# Side-chain replacements in a minibinder against a Megamonas flavodoxin-like protein

The target is a flavodoxin-like domain-containing protein from Megamonas, possibly a single domain of it: MSNTLIVYYSHSGNTRKMAKIIAEQLHADCLEIISQKPYPQAYNAVVNQAKHEISQNYQPDIKDIQIDLNKYSTIFIGSPNWWSTIAPPILTFIMQNQNHLINKEVIPFCTHGGGGFGHIPQDIKKLCPQSKILTGLASYDNTASNTDIHKWLTKINIL

The starting design is an 80-residue minibinder: MKFDFNELSDEFINRVLDVAEEKHPELIKKNPDPDGSGLIKIEKAKSKEEALKVLKKYFENGYPPKVAKARLEVFKEVLK

Modelled complex:
Amino acid sequence: MSNTLIVYYSHSGNTRKMAKIIAEQLHADCLEIISQKPYPQAYNAVVNQAKHEISQNYQPDIKDIQIDLNKYSTIFIGSPNWWSTIAPPILTFIMQNQNHLINKEVIPFCTHGGGGFGHIPQDIKKLCPQSKILTGLASYDNTASNTDIHKWLTKINIL
Amino acid sequence: MKFDFNELSDEFINRVLDVAEEKHPELIKKNPDPDGSGLIKIEKAKSKEEALKVLKKYFENGYPPKVAKARLEVFKEVLK
């Protein structure tokens, strides 16, 4: 039984691809966070909606979690880089489950269009002050290979 | 269109996105994630010249060279 859970939100599919590679290498369970109201398909619309939501610290409703978080000691949190931070559905997940993240290892990962991690690790540390934040991985678009991910997971002693 | 370096307006953001699609459609990917970090870097710039200096440093450090050049061309067009 895995003690590791891969939690992620994905809009473009890039973050989902990275999460699946991590989960396959670790034989870990996955939890995709799904917003109740999907973001628009048009790029300009999602850019503007994300900006406004992030500037307001908006927490969109997400679909109910069917997984018992208490079973896991290690939680990966994956998000696309949206305006240098986590996407709002991941903010909702963290804020609803802060008590379940206390004393757990938390490992951020992200996919990005060139902005790198932005402030994601620091923002997650701020949101999870009683979690041990391990070194994460930021991947340009969908380019993280099995080899890159394997090396990262080995370096942080998860593999 | 009025430009406000201290608070990016929807009009300014949409102008940047429109110019990017016009000049460099390869930068607009189907269902791409809104990175937005270049725009954030100029939010507090006091002039067009300062904004372009900040963007040049940021894009050249964080993006592949062709993408950095293309993004800079977009902002030069928007800010002229």

The site on the target comprises a helical face, running from Y43 to S55, and neighboring loops that carry S12, the aromatic pair W82 and W83, the glycines G113 to G115, and D141. The binder lays its first helix against the helical face and extends the following loop toward the tryptophans.

All structures and changes in binding described here are computed from predicted interfaces, not measured. Each trial makes one replacement in the reference, the best design up to that point.

## Trial 1: D33Y

Binder loop residue D33 hydrogen-bonds to target S12 and W82 and rests against P80 and W82. Its replacement with tyrosine is predicted to be deleterious. Y33 bonds instead to target N14 and T111, while binder K29 loses its salt bridge to target D141. The large ring probably cannot fit where aspartate sits.

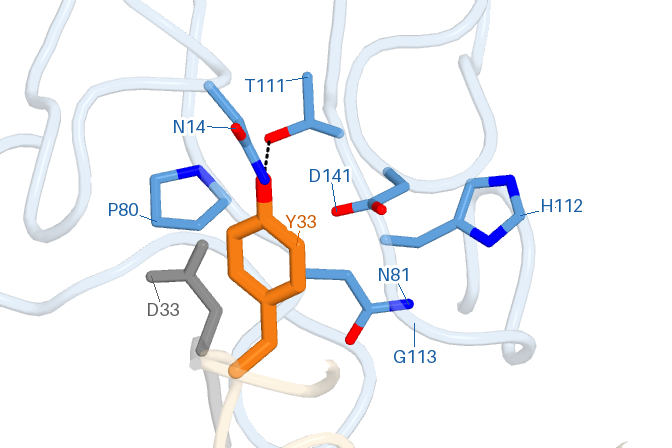
D33Y, with the old side chain in gray, the new one in orange, and target residues including N14, P80 and T111 in blue. Only one of the repeated predictions is pictured each time, with dashes for its possible hydrogen bonds; the text goes by what most predictions agree on, which may be fewer bonds.

## Trial 2: D35G

In the same loop, D35 hydrogen-bonds to the target backbone at W83, S84 and G113 to G115. With glycine here, computed binding is essentially unchanged, and the reference stands. G35 keeps only the main-chain bond to W83. The carboxylate's bonds may roughly offset the cost of removing its charge from water.

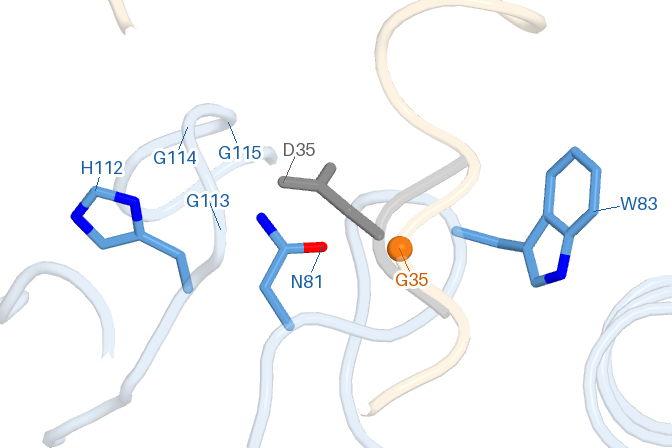
D35G beside target W83 and G113 to G115.

## Trial 3: Y63L

Leucine replaces Y63, a binder loop residue lying against target G113 and G114. The change is predicted to be neutral and is not retained. L63 touches target G114 and Y140, so one nonpolar contact seems to substitute for another.

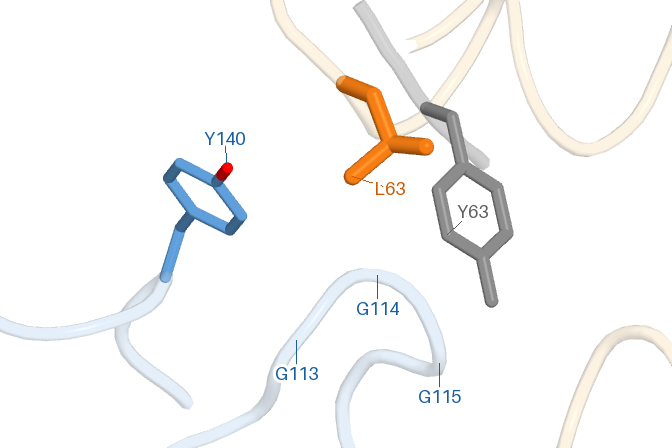
Y63L with target G113 to G115 and Y140.

## Trial 4: I13V

In the binder's first helix, I13 contacts target K51 and W83. When it is shortened to valine, the modelled interface improves, and I13V enters the reference. V13 meets target N48, and binder D10 now packs against target N48 and H52. Removing one carbon may let the helices settle together more comfortably.

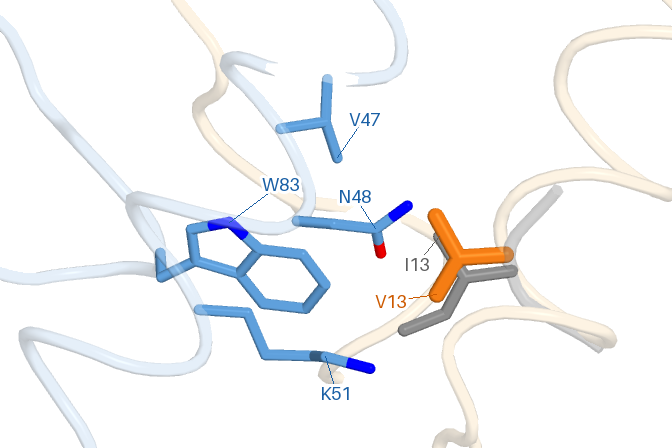
I13V among target V47, N48, K51 and W83.

## Trial 5: N14L

Binder N14, next along the helix, hydrogen-bonds to target N48. Leucine in its place is strongly disfavored by the calculation. No reliable pose emerges, so the new contacts are unknown. Leucine resembles asparagine in size but has no hydrogen-bonding side chain, which suggests that polarity matters here.

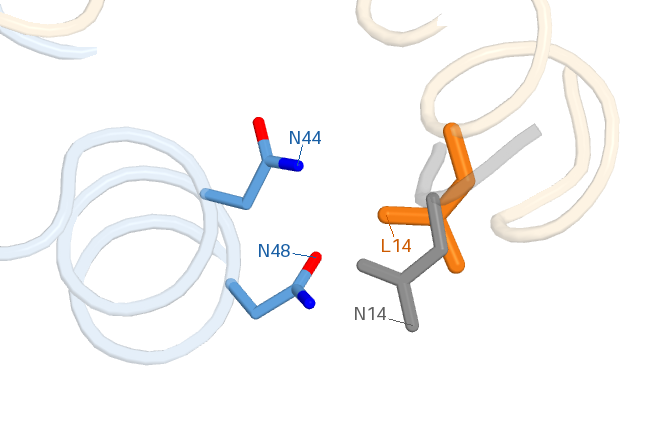
N14L near target N44 and N48.

## Trial 6: D10S

D10, in the first helix, forms a salt bridge with target K51, hydrogen-bonds to H52 and touches N48. On replacement with serine, computed binding goes down sharply. S10 only grazes target N44 and N48, and the bonds from binder L8 to target K51 and binder N14 to target N48 disappear. The carboxylate probably holds the helix in register.

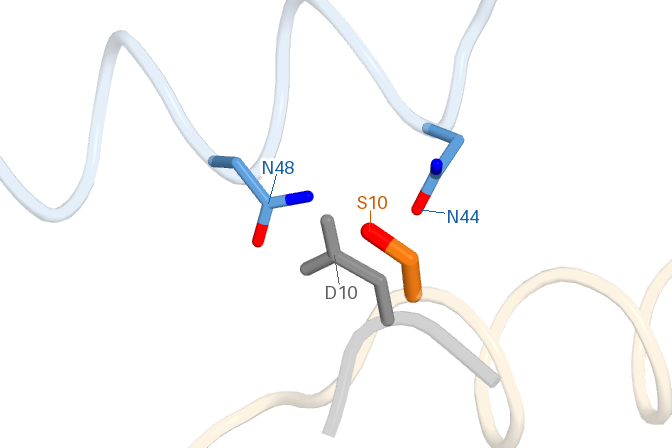
D10S near target N44 and N48, with the old binder superimposed on the new pose.

## Trial 7: G36M

Binder loop residue G36 makes only marginal contact with target W83. Methionine here is predicted to be beneficial, and G36M joins the reference. M36 lies against target V47 and W83, where its flexible, nonpolar chain likely covers hydrophobic surface that glycine leaves open.

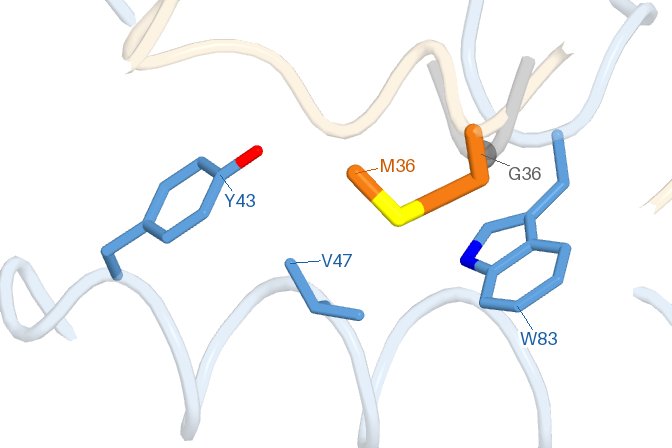
G36M with target Y43, V47 and W83.

## Trial 8: F5L

F5, in the binder's N-terminal loop, has no persistent contact with the target. Exchanging it for leucine leaves computed binding about level, so phenylalanine stays. L5 reaches target W83, but this contact brings no evident gain.

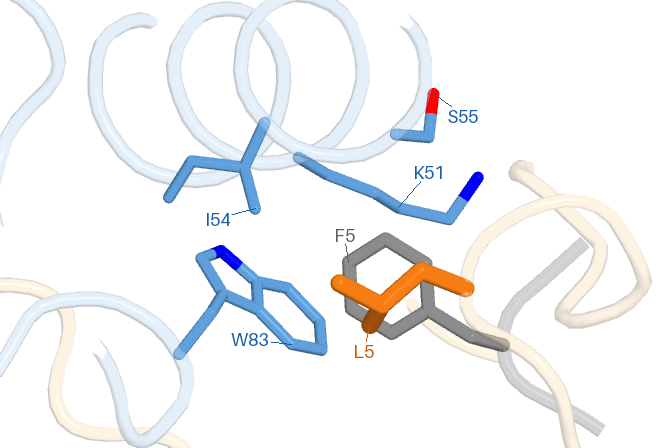
F5L near target K51, I54, S55 and W83.

## Trial 9: G62S

Serine replaces G62, which lies in the binder's third helix without a stable target contact. The modelled interface improves greatly, and G62S is carried forward. S62 merely brushes target G114, too little to explain the gain. Elsewhere, binder F5 gains contact with target I54, binder L8 with target W83, and binder N14 bonds to target N44. The effect may be indirect, with serine restricting the backbone and adjusting how the binder sits.

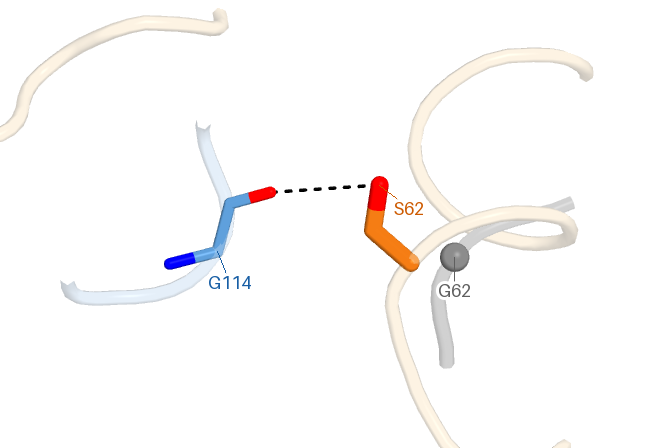
G62S beside target G114.

## Trial 10: M36Y

M36, resting on target V47 and W83, is changed to tyrosine. The replacement is predicted to be strongly deleterious. Y36 keeps both contacts and adds a hydrogen bond to target Y43, but binder L8 leaves target W83. The space apparently suits a pliable chain better than a broad, rigid ring, despite the extra bond.

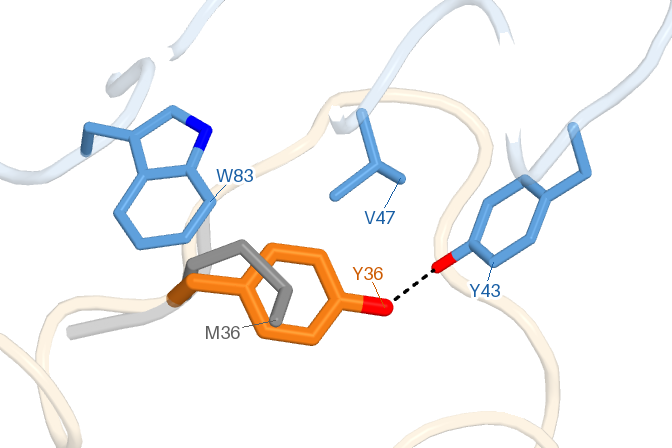
M36Y with target Y43, V47 and W83.

## Trial 11: N31D

Binder loop residue N31 hydrogen-bonds to target D141, touches G113 and bonds through its backbone to Y43. With aspartate here, the modelled interface deteriorates severely. D31 puts a negative charge near target D141, and binder D33 loses its hold on target W82. Repulsion between the carboxylates probably displaces the loop.

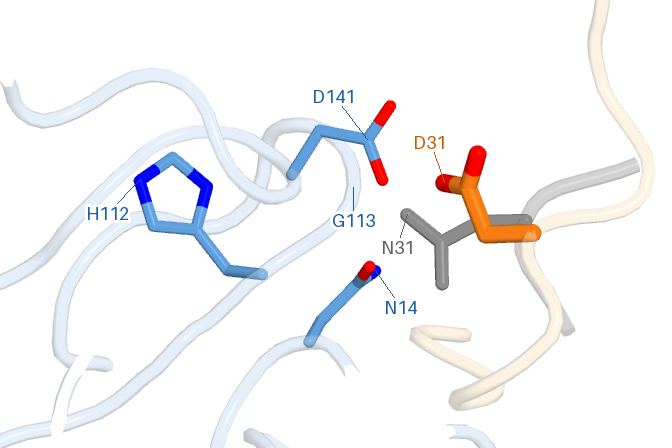
N31D near target G113 and D141.

## Trial 12: F5L

In the present reference, F5 contacts target K51, I54, S55 and W83, and leucine is tried again. Computed binding goes down. L5 retains K51 and W83 but loses I54 and S55. The contrast with trial 8 suggests that the ring matters once it is seated on the target: a replacement's effect depends on its background.

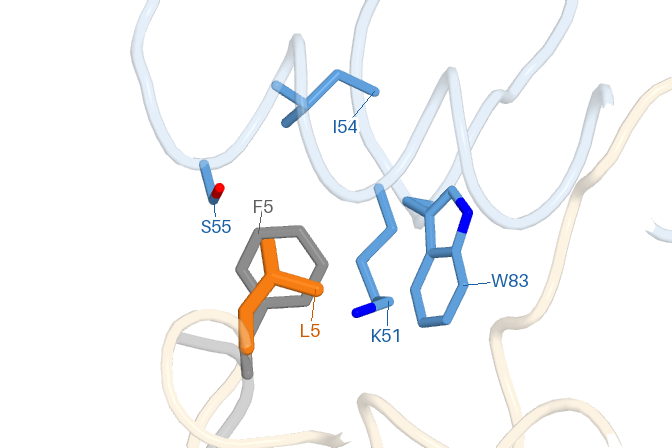
F5L with target K51, I54, S55 and W83.

## Trial 13: L39Y

L39, in the binder's second helix, leans on target W83. Tyrosine at this position is disfavored by the calculation. Y39 still touches W83, but binder L8 and V13 no longer do. The larger side chain may crowd its neighbors away from the tryptophan.

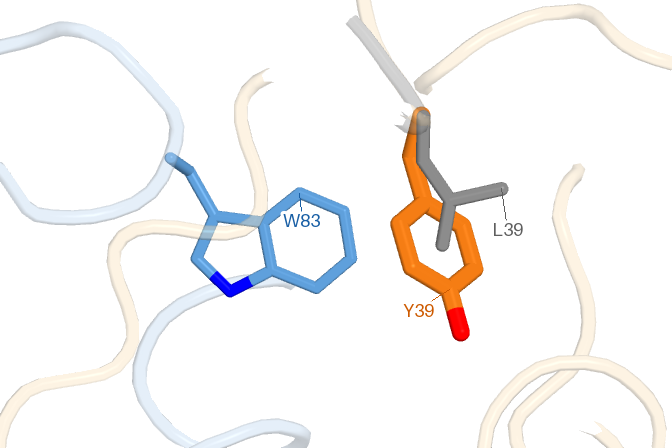
L39Y beside target W83.

## Trial 14: D35N

Asparagine replaces D35, which bonds to the target backbone at W83 and G113 to G115. Computed binding goes down steeply. N35 keeps the W83 bond and gains one to target N81, but loses those to the glycines; binder Y58 also leaves target G115. Because glycine is tolerated in trial 2, lost bonds alone are an incomplete explanation. The amide's hydrogen donor may be mismatched with backbone NH groups, or this reference may depend more on aspartate.

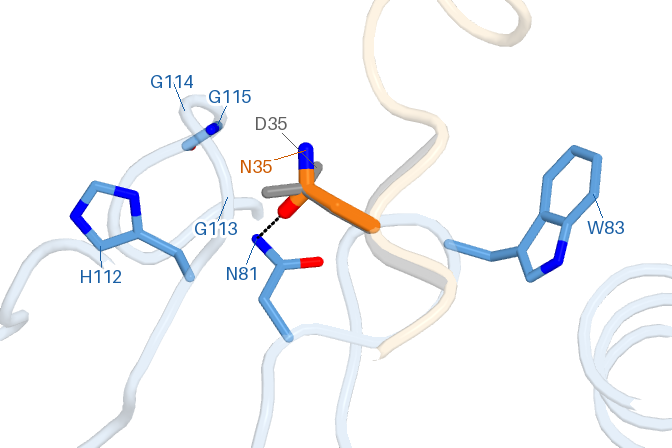
D35N among target N81, W83 and G113 to G115.

## Trial 15: D33E

D33, bonded to target S12 and W82 and touching P80, is lengthened to glutamate. The modelled interface deteriorates. E33 keeps S12 and P80 but loses W82. Together with D33Y, this suggests that the pocket requires aspartate's short reach, and that charge alone is insufficient.

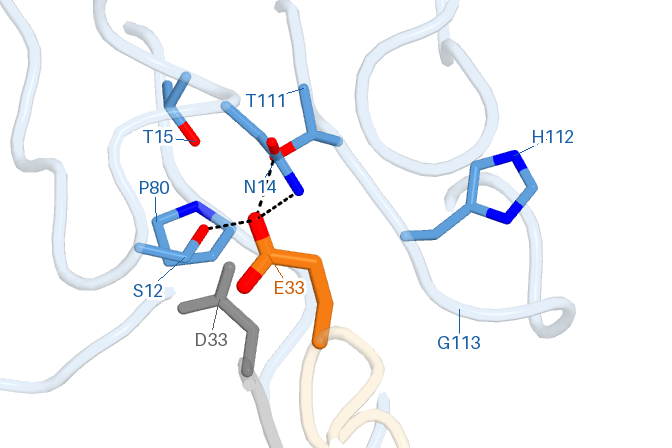
D33E near target S12, N14 and P80.

## Trial 16: Y63H

Y63 covers target G113 and G114 and now hydrogen-bonds to the G113 backbone. Histidine here is predicted to be deleterious. H63 scarcely reaches either glycine, and binder Y58 loses contact with target G115. Since leucine is tolerated in trial 3, reduced nonpolar packing may matter more than the missing hydroxyl, although the references differ.

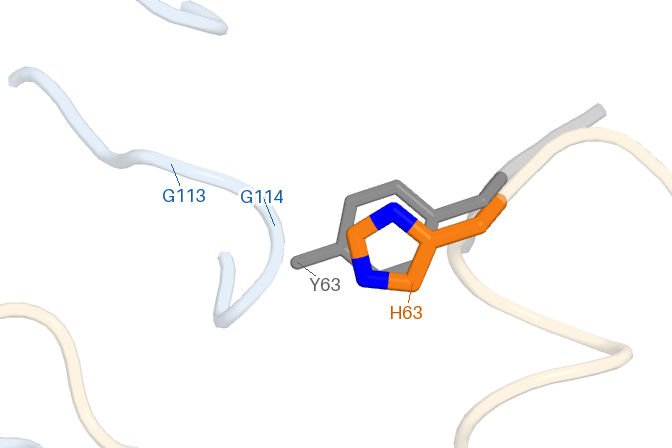
Y63H beside target G113 and G114.

## Trial 17: F5Y

Tyrosine adds a hydroxyl to F5, whose ring lies against target K51, I54, S55 and W83. The calculation disfavors the change. Y5 keeps no lasting target contact, and binder L8 parts from target W83. The hydroxyl is probably hard to accommodate in this largely nonpolar patch.

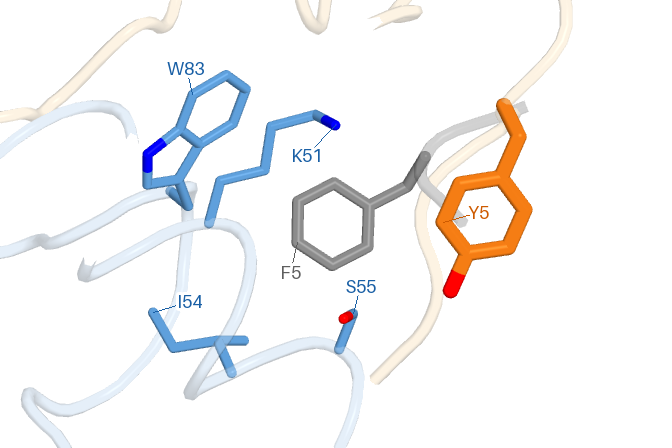
F5Y near target K51, I54, S55 and W83.

## What the target wants from a binder

The best design carries I13V, G36M and G62S and is predicted to bind far better than the start: MKFDFNELSDEFVNRVLDVAEEKHPELIKKNPDPDMSGLIKIEKAKSKEEALKVLKKYFENSYPPKVAKARLEVFKEVLK

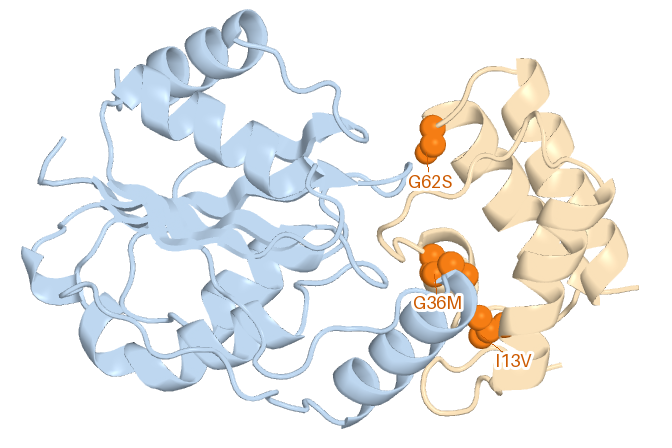
The final complex, with the target in pale blue, the binder in pale orange, and side chains that differ from the start as orange spheres.

The predictions favor a closely fitted nonpolar cluster around target W83, formed by binder F5, L8, V13, M36, L39 and I40. Among the residues tried, they prefer phenylalanine at 5, compact valine at 13 and flexible methionine at 36. Along the target helix, they favor polar partners: a carboxylate at binder position 10 and an amide at 14.

In the binder's long loop, the calculation prefers uncharged N31 opposite target D141 and short D33 against target S12 and W82. The target's glycine loop is met by binder D35, Y58 and Y63, although glycine at 35 and leucine at 63 are each tolerated in the starting design. Serine is strongly favored over glycine at 62, apparently for indirect reasons.

The predictions argue against tyrosine at binder positions 5, 33, 36 and 39, histidine at 63, a negative charge at 31, and loss of the polar anchors at 10 and 14. Even conservative replacements such as D33E and D35N lower computed binding, so side-chain length and hydrogen-bonding pattern deserve as much attention as chemical class.